Biochemist: Which surface of the target does this nanobody cover? The target is a PRC-barrel domain-containing protein from Sphingomonadaceae.

Target sequence: MSDHQPSGSPAAETNLLVASNRIDGTKVTGRDGDSIGSVHSLMIDKRTGRSMYAVLSLGGFLGLGKSYYPLPFELLSFDPITDSYSVTIDRRLLEGGPSWANNPPEFDQAYADRVSSYYGSPKIDLSLT

Starting nanobody: EVQLVESGGGLVQPGGSLTLSCAASGFTFSSSYMAWYRQAPGKKRELVAGIASDGYTVYMDSVKGRFTISRDNAKNSVYLQMNSLRAEDTAVYYCAALVYIPGSRGGLQEYWGQGTLVTVSS

Co-folded model of the target and the binder:
């Protein structure tokens, strides 16, 4: 039996491109190759199509729940050899940043500012005016 | 033009204390992640302590309670106070910064100092 890709979905594993609905589960490693977690989703600016944040999923050992961490996308580097992302920030610094478990926040201007302030990234203007 | 210059390394006896300093220039220090890493011979470089721009701190387990990272935004400096030093703390210590560089090739980029040697020996 052969696996067949749905006709509306490109084969993500053969390209440097990934469909947005296939990003979940992409591995994230630290500087030394240690597993940190995985990408859960991307926060894309609807006006430009640019990925502004990667939402990382960390935790989930021995039945413990996962936590989600929005990370400025610039902190991720893709490694095509391992088909994974790497991040330069130590996991412990990441774990101190804005996060949620079961109740995701409204990702409004105040929340985006908290993320920018924590990582030292530029503010993203979410106003329509 | 980003520069990180470490100082304060040296030879110290077990149980002693030492303060490392890192003077930073060429970027907006107050908004940057700062950290101290160390590398002993034959070992991987490892995070010792880090301090976020909002003041949040982290430490590796073996130094918690003995080392304190701090920053002085007015002096563009980050410090590592090392107390109760042990032989296993012998390493080259590196200051590191996560810096936003605006422009077409910009983004959050990591910069390193050249390191300062700490030797803990009787």
């Amino acid at each position: 039996m052969s696996d067949h890709q749905p006709s509306g979905s490109p084969a993500a594993e053969t390209n440097l491109l990934v469909a947005s609905n296939r990003i979940d589960g992409t591995k994230v490693t630290g500087r030394d190759g240690d597993s940190i977690g995985s990408v859960h989703s991307l926060m894309i600016d609807k006006r430009t199509g640019r990925s502004m944040y990667a939402v990382l999923s960390l935790g989930g050992f021995l039945g413990l729940g996962k936590s989600y961490y929005p990370l400025p996308f610039e902190l991720l580097s893709f490694d095509p050899i391992t088909d994974s992302y790497s991040v330069t920030i130590d996991r412990r610094l990441l774990e101190g940043g804005p996060s949620w478990a079961n109740n995701p926040p409204e990702f409004d201007q105040a929340y985006a500012d908290r993320v920018s302030s924590y990582y030292g990234s530029p503010k993203i203007d979410l106003s329509l005016t | 033009e980003v520069q990180l210059v470490e100082s304060g390394g040296g030879l110290v006896q077990p149980g002693g204390s030492l303060t490392l300093s890192c003077a930073a220039s060429g970027f907006t220090f107050s908004s940057s992640y700062m950290a101290w890493y160390r590398q002993a011979p034959g070992k991987k470089r490892e995070l010792v302590a880090g301090i976020a721009s909002d003041g949040y701190t982290v430490y590796m387990d073996s130094v918690k309670g003995r080392f304190t990272i701090s920053r002085d935004n007015a002096k563009n400096s980050v410090y590592l106070q090392m107390n109760s030093l042990r032989a296993e703390d012998t390493a080259v210590y590196y200051c590191a910064a996560l810096v936003y560089i605006p422009g077409s090739r910009g983004g959050l980029q990591e910069y390193w100092g050249q390191g300062t040697l700490v030797t803990v020996s009787s």

Structural biologist: It covers helices and neighbouring strands and loops, where the target's Leu75, Ile89, Leu93 and Tyr118 offer hydrophobic surface alongside charged Arg31 and Glu74. All structures and binding changes here are computed predictions, not measurements. Numbering runs sequentially along each chain, without an antibody scheme.

Biochemist: Calling the best nanobody so far the parent, what does L98W+Y100F do?

Structural biologist: This variant is predicted to bind better and becomes the parent. In CDR3, Leu98 touches the target's Leu75 and Ile89; tryptophan keeps Ile89 and adds packing and a hydrogen bond with Thr88. Phe100 spreads from target Pro122 to residues including Pro72 and Leu75. Either mutation could supply the gain.

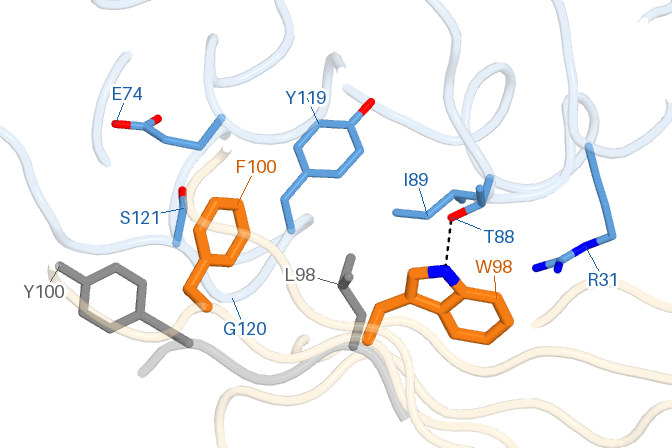
L98W+Y100F, with old side chains gray, new ones orange and target residues blue, including Glu74, Thr88 and Ile89. Throughout, dashed lines are the polar contacts of just the one model drawn; the text goes by what most predictions agree on, which may be fewer bonds.

Biochemist: What about D54E+Y56L+E110R?

Structural biologist: Predicted binding is far worse, with no reliable placement of the nanobody. The parent's Asp54 and Tyr56, in CDR2, lie against target Tyr118, and its Glu110 forms a salt bridge with target Arg31. Arginine there plausibly turns attraction into repulsion.

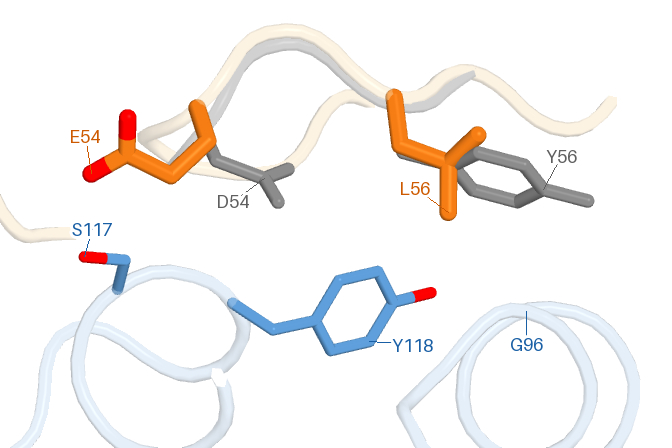
D54E+Y56L overlaid on the parent's pose near target Gly96, Ser117 and Tyr118.

Biochemist: And A52M+G106A+E110D?

Structural biologist: It is predicted to bind worse. Met52 reaches beyond target Tyr118 to Leu93 and Tyr119, but binder residues 53 and 54 lose their backbone-to-backbone hydrogen bonds, perhaps displaced by its bulk. The shorter Asp110 loses the salt bridge, and Ala106 makes no lasting contact.

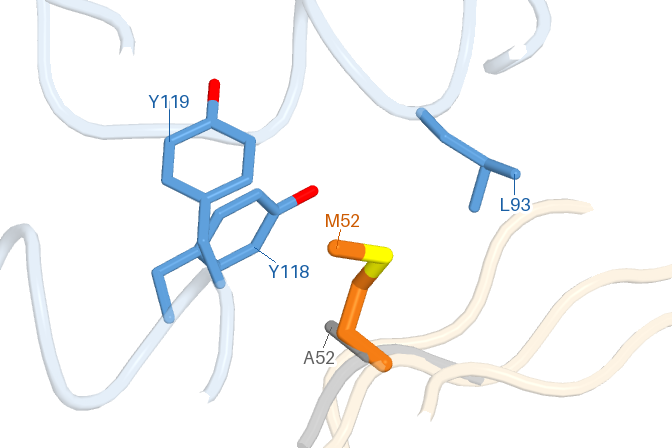
A52M beside target Leu93, Tyr118 and Tyr119.

Biochemist: How does Y33I+S53A+F100Y fare?

Structural biologist: It is predicted to bind far better, and all three mutations carry forward. In CDR1, residue 33 shifts from the target's Ile89 and Leu93 to Tyr119. Ala53 gives up serine's hydrogen bond to target Ser117 but keeps the backbone bond with Tyr118, while Tyr100's packing narrows to target Pro122. These contacts don't explain so large a gain.

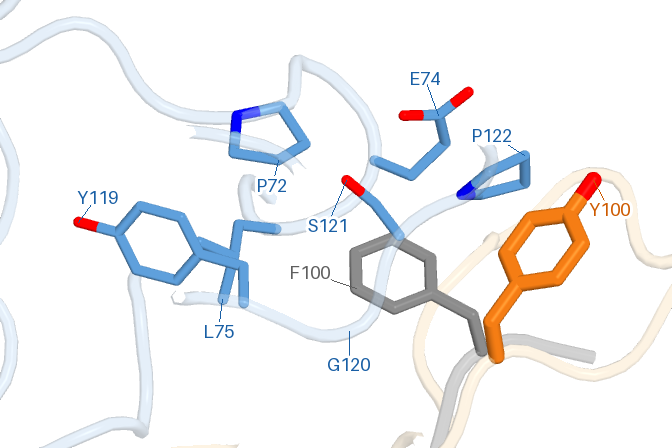
F100Y among target Pro72, Glu74, Leu75 and Pro122.

Biochemist: What happens with A53S+W98L+Y100F?

Structural biologist: Binding is expected to be worse. Leu98 loses tryptophan's hold on target Thr88 and Ile89, and Ser53 bonds to the target backbone at Ser117 in place of Tyr118. Phe100 packs more widely, apparently without making up the difference.

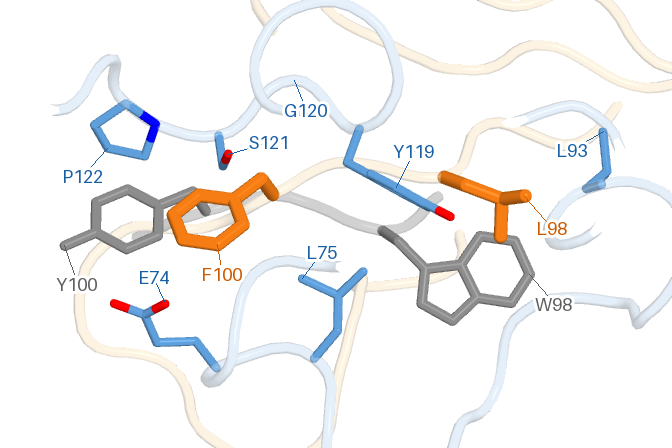
W98L+Y100F near target Leu75, Leu93 and Pro122.

Biochemist: And with A53S+W98I+E110D?

Structural biologist: This too is predicted to bind worse. Ser53 makes the same exchange, and Ile98 only grazes the target, although Asp110 keeps the salt bridge. A smaller aliphatic residue at 98 probably cannot replace tryptophan's broad ring and hydrogen-bonding NH.

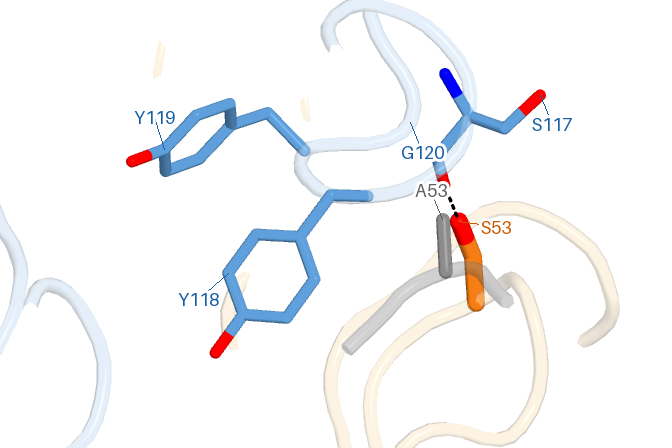
A53S beside target Ser117, Tyr118 and Tyr119.

Biochemist: What does Y59F+G106Q+L108E do?

Structural biologist: The variant is predicted to bind better and takes over as parent. Where Gly106 only brushes target Glu74, glutamine rests against Phe73, Glu74 and Leu76, and hydrogen-bonds to the Leu76 backbone. Glu108 gives up leucine's contact with target Leu75, which the binder's Trp98 and Tyr100 now touch. Residue 59 stays peripheral. The CDR3 changes may matter most, but neither is isolated.

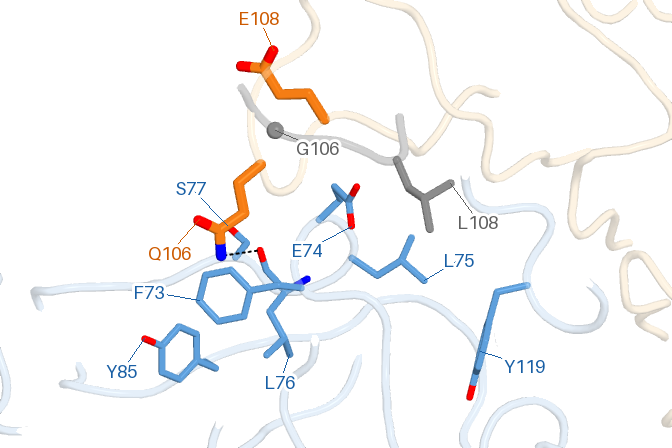
G106Q+L108E near target Phe73, Glu74, Leu75 and Leu76.

Biochemist: How about I51R+A52S+W98V?

Structural biologist: Far worse binding is predicted. Residues 51 and 52 keep similar contacts, but Val98 scarcely reaches target Thr88 and Ile89. The binder's Tyr100 also loses target Leu75 and a hydrogen bond to the Tyr119 backbone, suggesting that the disturbance spreads along CDR3.

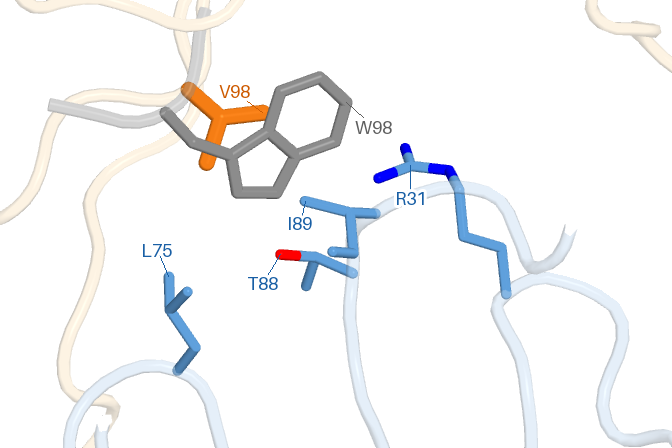
W98V beside target Arg31, Leu75, Thr88 and Ile89.

Biochemist: What comes of F59Y+W98Y+E110D?

Structural biologist: It is predicted to bind worse than the parent. Tyr98 still meets target Thr88 and Ile89, but loses Leu75 and moves its hydrogen bond to Arg31. Asp110 retains the salt bridge without bonding to target Thr88, and residue 59 remains marginal. Losing those Thr88 bonds may contribute.

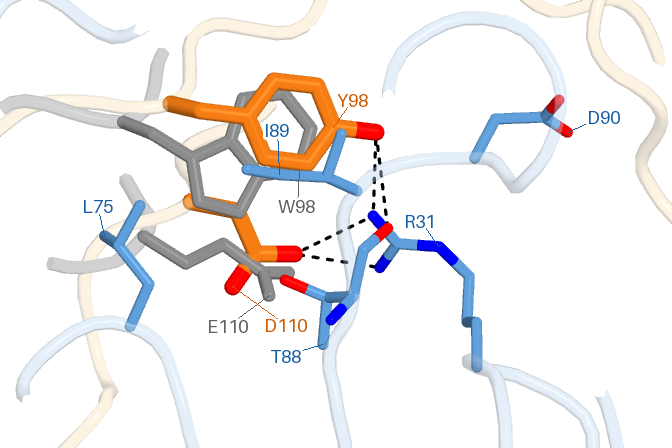
W98Y+E110D near target Arg31, Thr88 and Ile89.

Biochemist: And Y56S+Q106P?

Structural biologist: Modelled binding is worse. Ser56 keeps target Tyr118 but lacks the ring that reaches Gly96. Pro106, with no amide to donate a hydrogen bond, loses glutamine's packing and its link to target Leu76. Either loop could account for the drop.

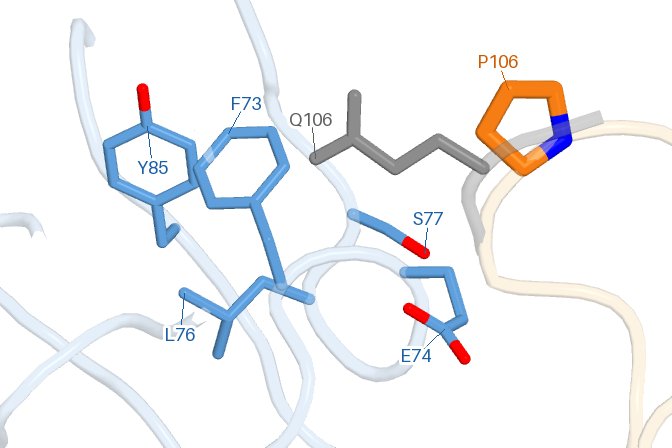
Q106P beside target Phe73, Glu74, Leu76 and Ser77.

Biochemist: What about D54F+F59Q?

Structural biologist: That pair is predicted to bind far worse, and its pose is uncertain. The parent's Asp54 pairs backbones with target Ser117 and touches Tyr118, whereas Phe59 hardly meets the target. I suspect the bulky ring at 54, though the mutations can't be separated.

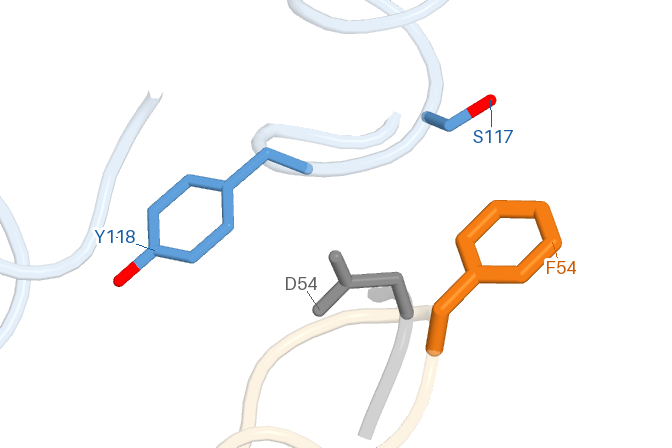
D54F overlaid on the parent's pose beside target Ser117 and Tyr118.

Biochemist: How does A52K+D54E+Y56R compare?

Structural biologist: Again the prediction is far worse binding, without a dependable pose. All three original residues nestle against target Tyr118. Long, charged side chains may be hard to fit around that ring and costly to strip of water.

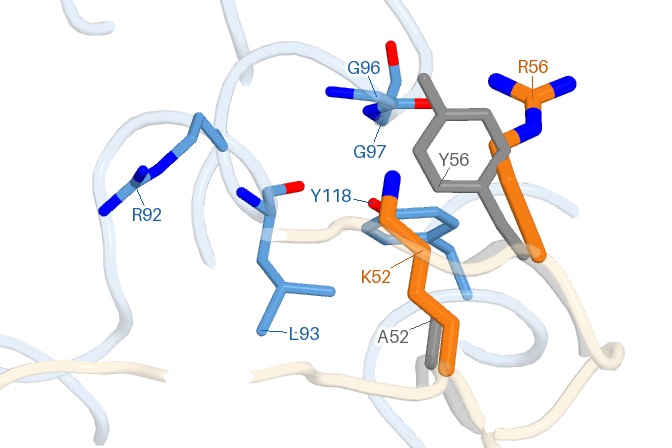
A52K+Y56R overlaid on the parent's pose near target Arg92, Leu93, Gly96 and Tyr118.

Biochemist: And Y100F+Q106A?

Structural biologist: It is predicted to bind about equally well, so the parent stays. Phe100 preserves the ring's packing without the hydrogen bond to target Tyr119. Ala106 loses target Leu76, but the binder's Gly107 gains a backbone bond there, possibly compensating. Neither lost side-chain bond appears essential.

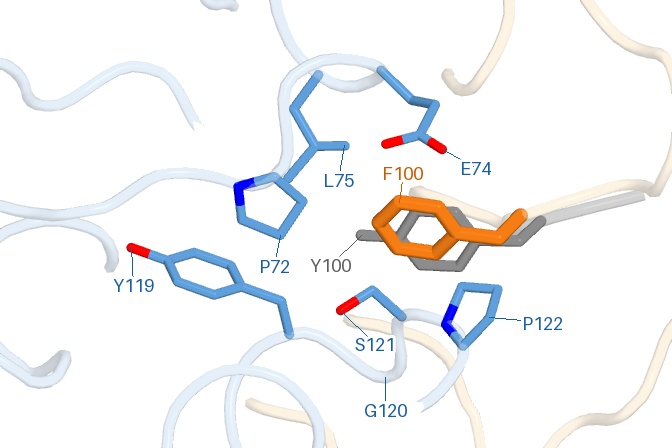
Y100F among target Glu74, Leu75, Tyr119 and Pro122.

Biochemist: What does Y56G+W98L+Q106A give?

Structural biologist: A variant predicted to bind far worse. Gly56 lets go of target Gly96 and Tyr118, Leu98 retains only target Ile89, and Ala106 merely skims the surface. Since alanine at 106 is tolerated in the previous variant, removing the two aromatic rings is the likelier cause.

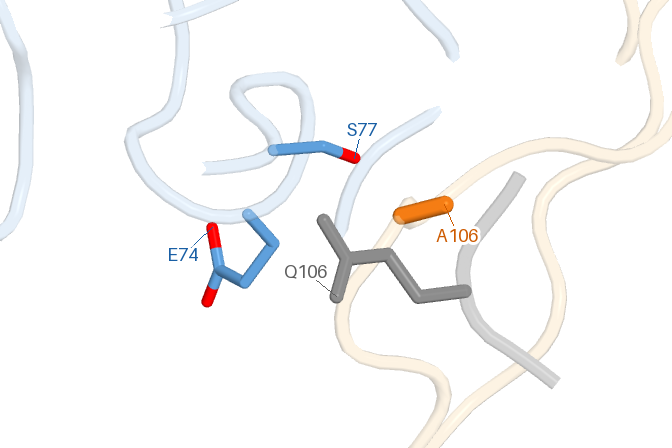
Q106A near target Glu74 and Ser77, with the parent overlaid on the variant's pose.

Biochemist: How about W98F+E110D?

Structural biologist: Expected binding is worse. Phe98 covers target Thr88 and Ile89 but not Leu75, and Asp110 still pairs with target Arg31. Both lose their hydrogen bonds to target Thr88, so keeping aromaticity and charge seems insufficient.

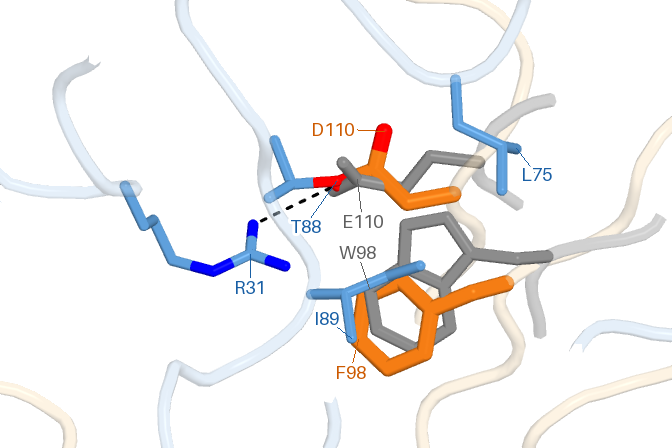
W98F+E110D near target Arg31, Leu75, Thr88 and Ile89.

Biochemist: What happens with A53V+D54E+V58T?

Structural biologist: It is predicted to bind far worse. Thr58 touches target Arg92 and Leu93 as valine does, but Val53 and Glu54 lose the backbone bonds to target Tyr118 and Ser117. Larger side chains may stop the two backbones from meeting.

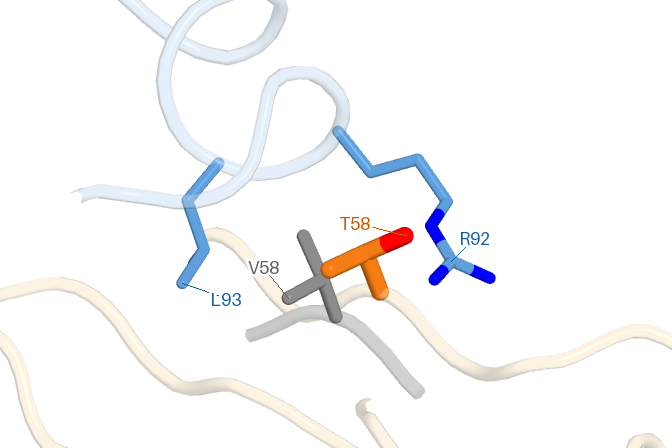
V58T beside target Arg92 and Leu93.

Biochemist: And S32D+G107I+E110K?

Structural biologist: Computed binding is far worse, and no trustworthy pose emerges. The parent's Ser32 is marginal, but its Gly107 pairs backbones with target Glu74, which isoleucine might hinder. Lys110 would also put a positive charge where glutamate meets target Arg31.

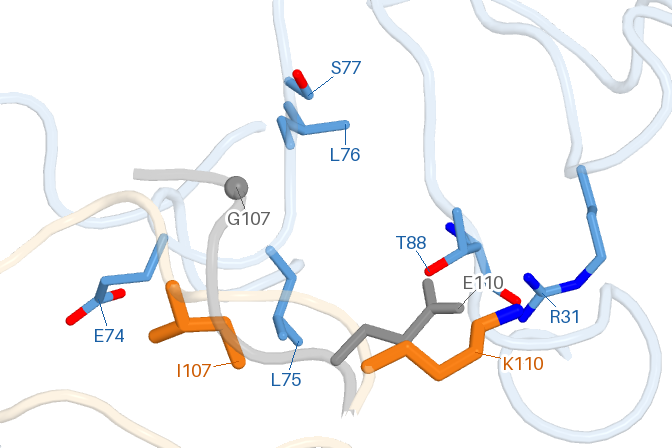
G107I+E110K overlaid on the parent's pose near target Arg31, Glu74 and Thr88.

Biochemist: What about S31P+A52D?

Structural biologist: This variant is predicted to bind far worse, with no clear placement. The parent's Ser31 touches target Gly120, and its Ala52 sits against target Tyr118. Proline may distort CDR1, while aspartate could bury a charge against the ring.

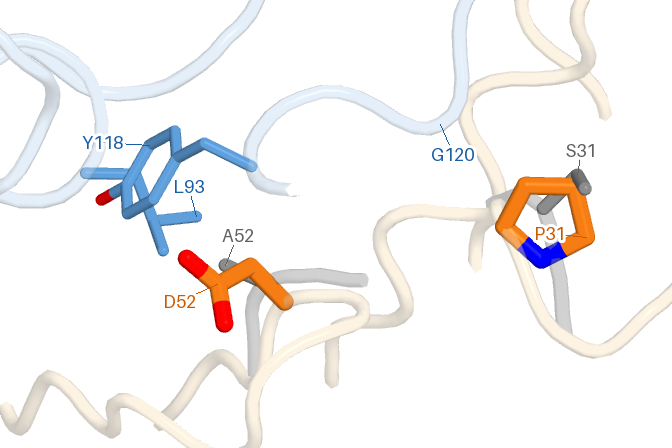
S31P+A52D overlaid on the parent's pose near target Leu93, Tyr118 and Gly120.

Biochemist: Which design ranks highest overall?

Structural biologist: The one carrying Y33I+S53A+Y59F+L98W+G106Q+L108E. It is predicted to bind far better than the start, with a confidently modelled interface.

Its sequence: EVQLVESGGGLVQPGGSLTLSCAASGFTFSSSIMAWYRQAPGKKRELVAGIAADGYTVFMDSVKGRFTISRDNAKNSVYLQMNSLRAEDTAVYYCAAWVYIPGSRQGEQEYWGQGTLVTVSS

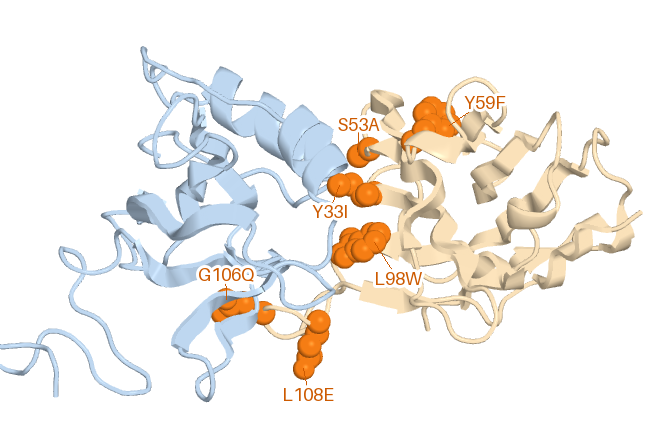
The whole final complex, with the target pale blue, the binder pale orange and side chains that differ from the start as orange spheres.

Biochemist: So what does this target want from a binder?

Structural biologist: Because the mutations come in groups, preferences at single positions are inferences. In CDR3, the predictions favor tryptophan at 98, spanning target Leu75, Thr88 and Ile89, and glutamate at 110, long enough to bond with both target Arg31 and Thr88. Position 100 accepts tyrosine or phenylalanine. Glutamine suits 106, as does alanine alongside Phe100, with Gly107 lying against the target backbone.

Around target Tyr118, they favor small, nonpolar Ala52 and Ala53, short Asp54 and aromatic Tyr56 on the binder, with its Ile33 against target Tyr119. They disfavor combinations that put bulk or charge at 52, enlarge 53 or 54, remove the ring at 56, shrink 98 or make 110 positive.